Shaping a minibinder against Collinsella HPr

The target is the phosphocarrier protein HPr from Collinsella: MLEFSHVLLGPEGLHARPVTCICSEAHLWKSSITVTLGGLSVNATDLMGLMGLMAKCGDELIVTVNGPDEEACCEAMRSVFDF

The starting design is a 94-residue helical minibinder: SLHLSKSFVIKLLLEMAKNGERTFINILEMSKKEGLSEKEAVKKIKSFLKKAIDTMAELVELAEANLGKEVKRVKKSLKKIAKKVMKKAKKAFN

Predicted complex (target, then binder):
């Protein structure tokens, strides 16, 4: 199990473009990928769930990766979170 | 540059409809936990519906495909779900 955190830097927060990028990348991997804000956790493959976090600029997201390809998956997911 | 296949976008659109009700309910539950009024919670649900519709437009653009029928069907489903959840907000508030 691997984990990283990301603080949203963009003024628009977790809007349509980043959500789509996260979701599409998550579908490429065998690992389970969870995005958590506060007490709410969603699977990164769940586009509606990601949007439903309503994350805004300054919020800290915790990304948890667990699976057979978790090392490569975590590296790829970390690079997707550049917003 | 992000490119998505038509078949993958159809999958995502259908998943949006499938997972929509749980997501709208989560927004309502978060609104209650935060102490928001019914009016504020309903406003968040409407805003989220608009965000979901905008995201569908982004998906279609990335696929560069004719998905008008699929988008119309999912949009109708999400609007129906949002209306159902807003009715639950009326019963859940004081």

The site is largely helical, taking in target residues A16, R17, V19, T20, C21, S24 and H27 along one stretch and L47, M48, M51 and G52 along another, with H15, D46 and M54 in adjoining loops. All structures and binding effects here are computed, not measured. Every mutation is in the binder, and each mutant is compared with the parent, the best design so far.

The predicted binding call for G20W is a loss. In helix 1, the glycine only grazes target M48, whereas tryptophan rests against it, and binder A52 shifts from target M48 to M51. The large ring may disturb how the helices settle around M48. The parent stays.

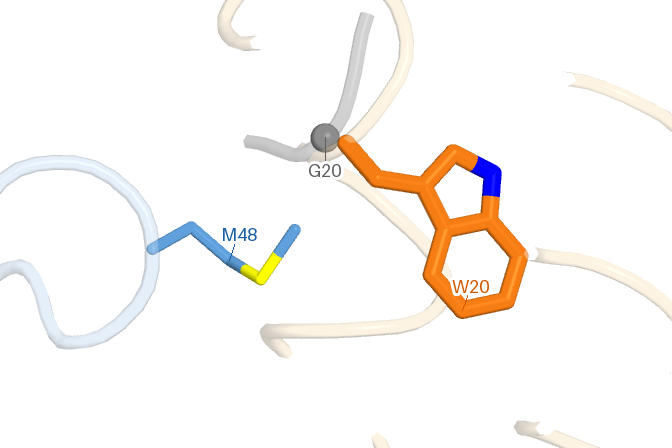
G20W beside target M48, with the old side chain gray, the new one orange and the target blue. Each close-up shows one of several predicted models, with close polar atoms joined by dashes; the text follows the consensus of the predictions, so the two can differ.

With K44R, the binder is predicted to bind much as before. The helix 2 lysine lies against target M54, while arginine finds no steady partner, and binder L78 loses target M48. Neither contact seems essential, and K44 stays.

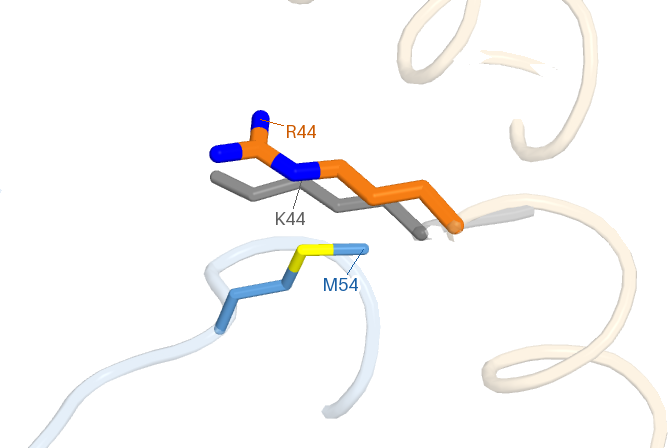
K44R with target M54.

If K11I goes ahead, the parent is expected to be roughly matched. The helix 1 lysine just brushes target H27, and isoleucine makes no lasting contact. Binder E15 gains a hydrogen bond to that histidine, to no evident benefit, and the mutation is set aside.

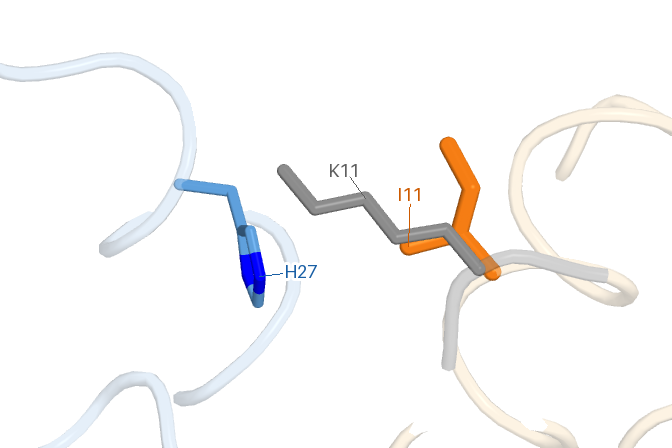
K11I with target H27.

Checked in silico, F48L looks like an upgrade. The helix 2 phenylalanine spans target M48, M51, G52 and M54. Leucine keeps only M48 and M51, while binder A52 gains target M51. A smaller hydrophobic side chain may let the helix sit more comfortably against the methionines, so fit can matter more than reach. This mutant becomes the parent.

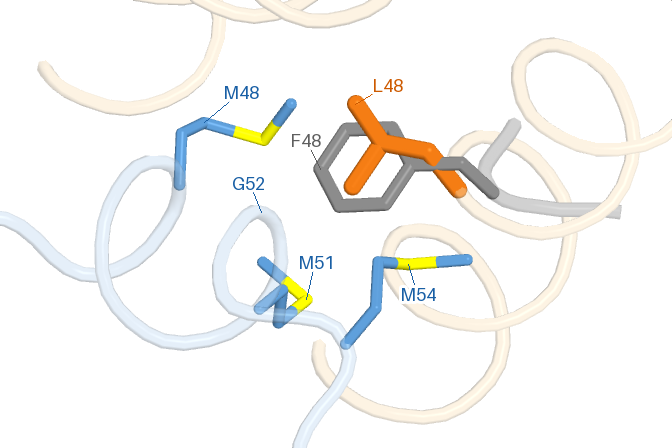
F48L with target M48, M51, G52 and M54.

For M16W + L62S, the predicted call is a large loss. In helix 1, tryptophan keeps the methionine's contacts with target L47 and M48 and adds M51, which binder A52 loses. In helix 2, serine gives up the leucine's contact with target T20. Crowding at 16 or lost hydrophobic cover at 62 could be responsible, and neither mutation is kept.

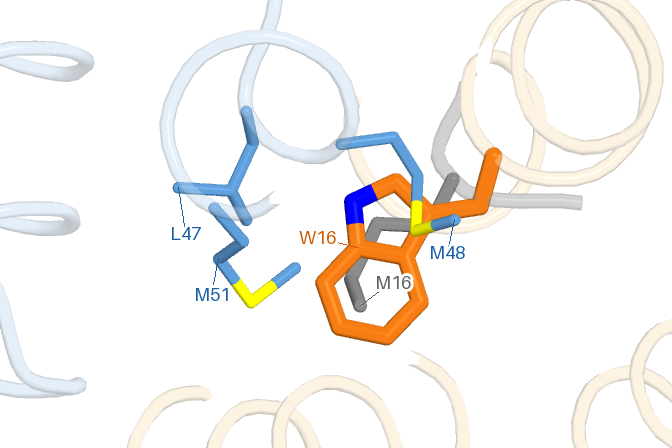
M16W with target L47, M48 and M51.

With N19Q + A52W, the modelled binder may well bind far less avidly. Glutamine in helix 1 trades the asparagine's hydrogen bond to target D46 for contact with target M48. Tryptophan in helix 2 touches target M48 and M51, as alanine does, but binder T23 and L48 lose the former and binder T55 the latter. This suggests a ring wedging the surfaces apart, though the pair cannot be separated. Both are dropped.

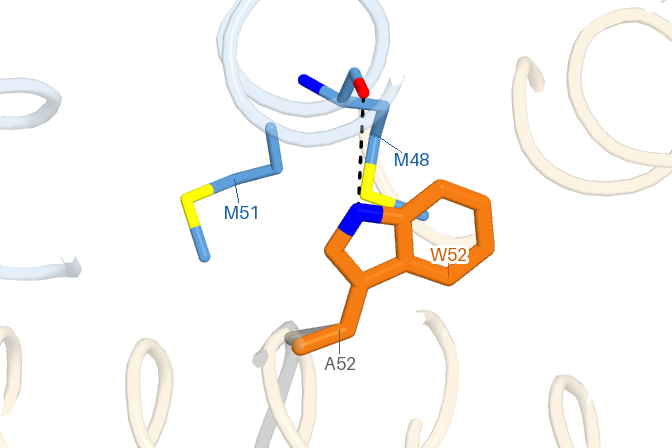
A52W with target M48 and M51.

F8M is predicted to leave the parent about matched. The helix 1 phenylalanine covers target S24 and H27. Methionine holds only H27, which binder K11 now also leans on, perhaps making up the difference. F8 stays.

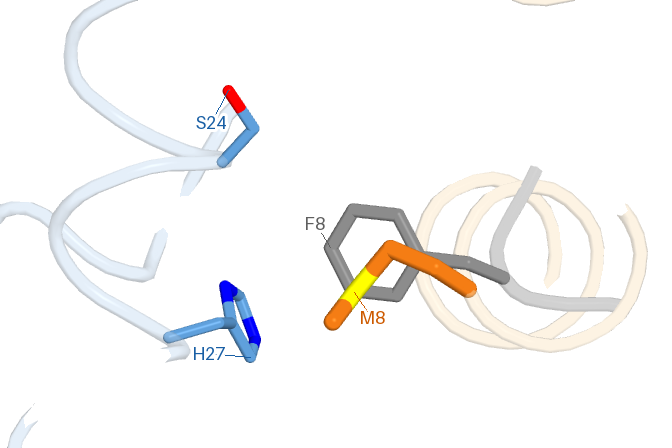
F8M with target S24 and H27.

Computationally, K11F + I25M looks like an upgrade. Phenylalanine settles against target H27, which lysine only skims, although binder E58 loses target A16. Position 25, also in helix 1, has no steady target contact with either side chain. A ring against histidine is an appealing explanation, especially as isoleucine at 11 brings no gain, but I25M could contribute indirectly. Both enter the parent.

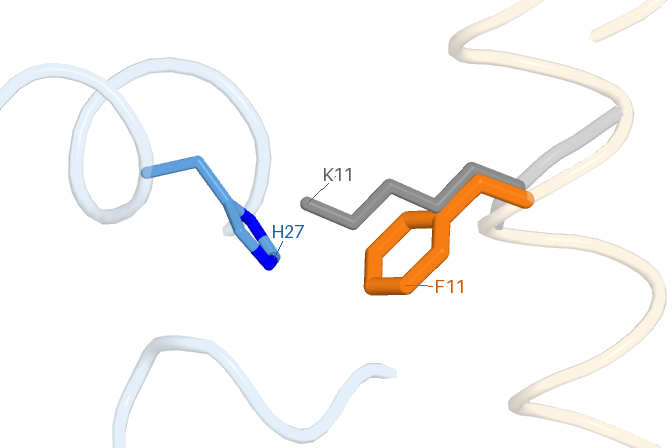
K11F with target H27.

The computed call for F8L + F11I is a loss. Leucine at 8 keeps target H27 but loses S24, isoleucine at 11 lets go of H27, and binder K51 loses target M54. Since F8M sheds S24 without harm, removing the ring at 11, or both rings together, is the likelier cause. The parent keeps its phenylalanines.

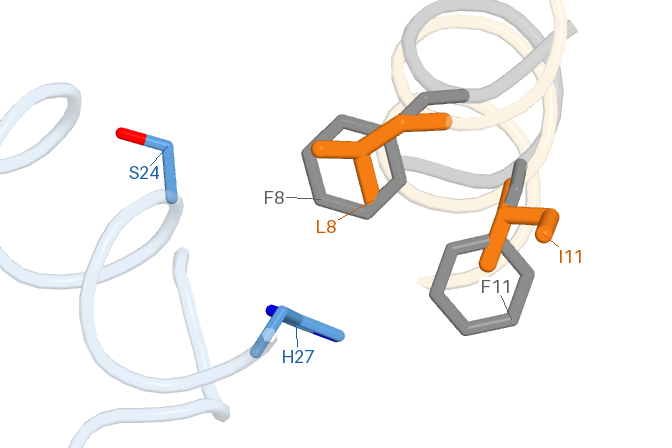
F8L + F11I with target S24 and H27.

With N19D + S47T, the binder is expected to bind about as before. Aspartate replaces the hydrogen bond to target D46 with a nearby like charge, and touches target M48. Threonine in helix 2 meets target M54 more fully than serine, and binder E58 regains target A16. Repulsion and better packing may cancel, or both may be minor. Neither mutation is kept.

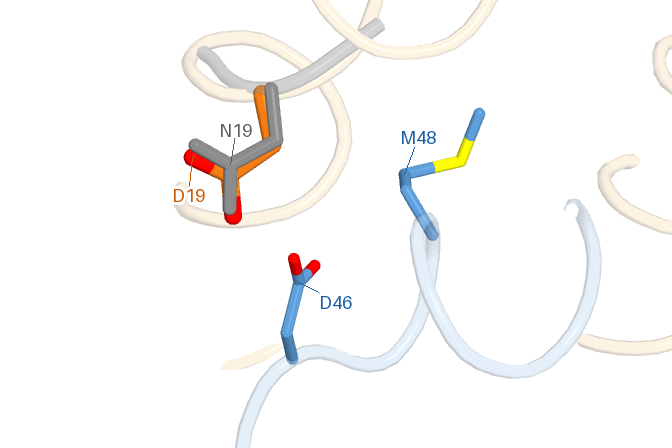
N19D with target D46 and M48.

If K51L + V74T goes ahead, the parent is predicted to be outperformed. The helix 2 lysine lies along target M51 and M54, whereas leucine touches target H15, A16 and M51. Binder L48 picks up target M54, and binder E58 gains target A16. Leucine plausibly suits this mostly nonpolar patch better than a charged side chain. Position 74, in helix 3, has no steady target contact before or after, but an indirect effect remains possible. Both are carried forward.

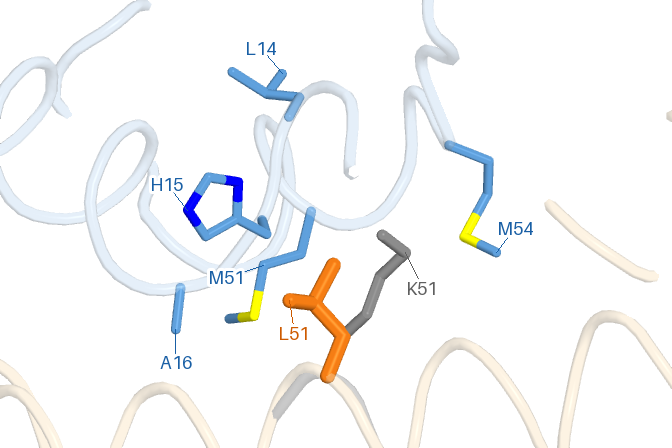
K51L with target L14, H15, A16, M51 and M54.

In silico, F24V + T55M looks like a severe downgrade. Valine in helix 1 loses the phenylalanine's contact with target M48. Methionine in helix 2 adds target V19 and T20 to the threonine's A16, L47 and M51, yet binder I27 loses target G52 and binder E58 loses target A16. A gap at 24, overfilling at 55, or both could explain it. The parent stands.

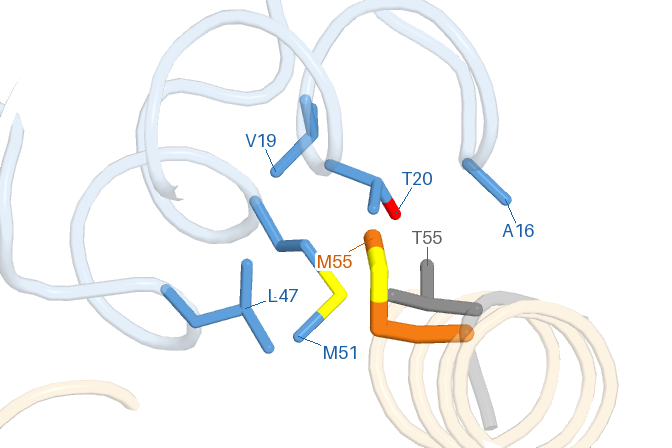
T55M with target A16, V19, T20, L47 and M51.

For L4M, the predicted call is essentially no change. In the binder's N-terminal loop, methionine lies against target T20 and S24, which leucine hardly reaches, while binder E58 loses target A16. The exchange brings no clear benefit, so L4 stays.

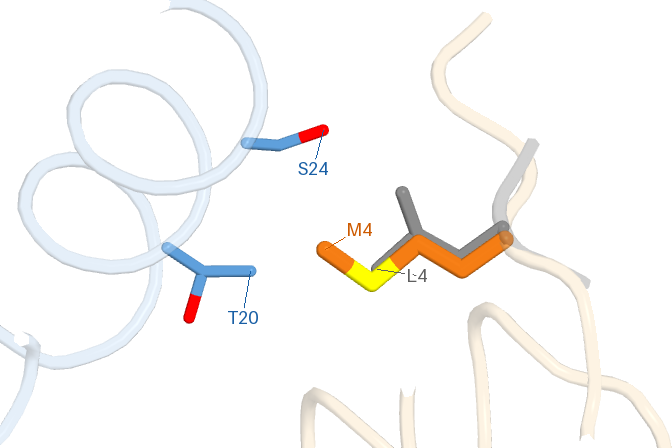
L4M with target T20 and S24.

With L4Y, the modelled binder may well bind just as before. Tyrosine also covers target T20 and S24 and hydrogen-bonds to S24, while binder L2 moves from target C21 to S24, E25 and L28. Contacts from a flexible terminus may be worth little, and the mutation is not kept.

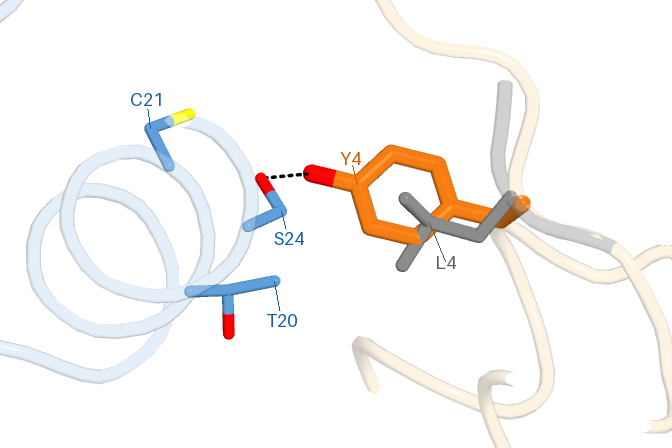
L4Y with target T20, C21 and S24.

A52V is expected to roughly match the parent. Valine adds target M48 to the alanine's contact with target M51, but binder L48 loses target M48. A modest increase in size seems only to redistribute the packing, and A52 stays.

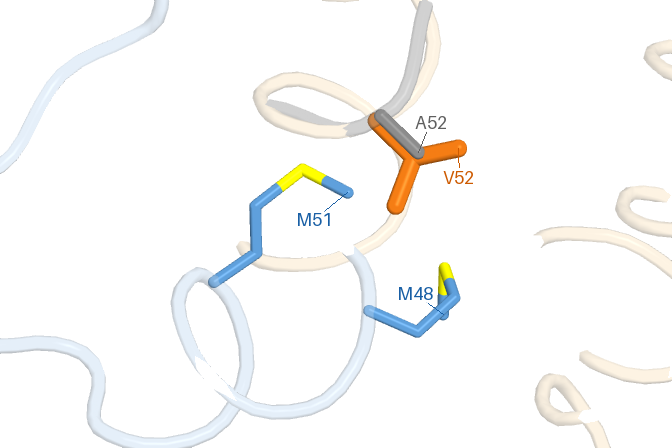
A52V with target M48 and M51.

Checked in silico, M16L looks like a wash. Leucine touches target L47 and M48 just as methionine does, suggesting that either medium-sized hydrophobic side chain serves. The parent keeps M16.

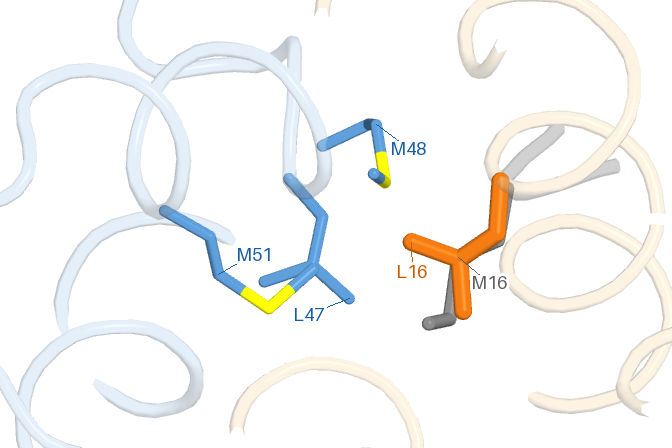
M16L with target L47, M48 and M51.

The computed call for S47R + D54E is little or no change. Arginine lies against target M54, which serine merely grazes, but brings its positive charge near target K56, possibly offsetting the contact. Further along helix 2, aspartate and glutamate both only brush target A16. Neither mutation is kept.

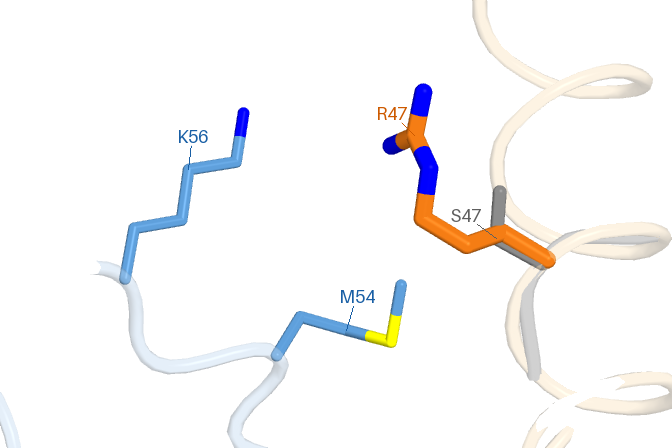
S47R with target M54 and K56.

The best design carries K11F + I25M + F48L + K51L + V74T. It is predicted to bind far better than the starting design, with a confidently modelled interface: SLHLSKSFVIFLLLEMAKNGERTFMNILEMSKKEGLSEKEAVKKIKSLLKLAIDTMAELVELAEANLGKEVKRTKKSLKKIAKKVMKKAKKAFN

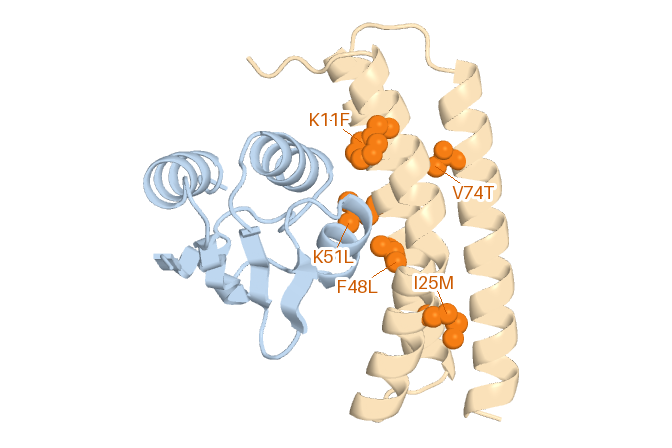
The final complex, with the target pale blue, the binder pale orange and side chains that differ from the start as orange spheres.

For this target, the predictions favor a closely fitted hydrophobic surface around its L47, M48 and M51. Binder M16, T23, F24, L48, L51, A52, T55 and L78 supply that surface. Leucine is preferred to phenylalanine at 48, the only mutation to give a gain on its own, and appears to suit 51, where it reaches target H15 and A16. Methionine or leucine serves at 16, and alanine or valine at 52. At the edges, the favored design sets F8 and F11 against target H27, N19 against target D46, and E58 against target A16, R17 and T20.

The predictions disfavor tryptophan at binder position 20. They also caution against added bulk at 16, 52 and 55 and against trimming 11, 24 or 62, although that evidence comes from paired mutations. Extra contacts from positions 4 and 47 bring no predicted gain, so judge a side chain by how well it and its neighbors fit, rather than by how much of the target it touches.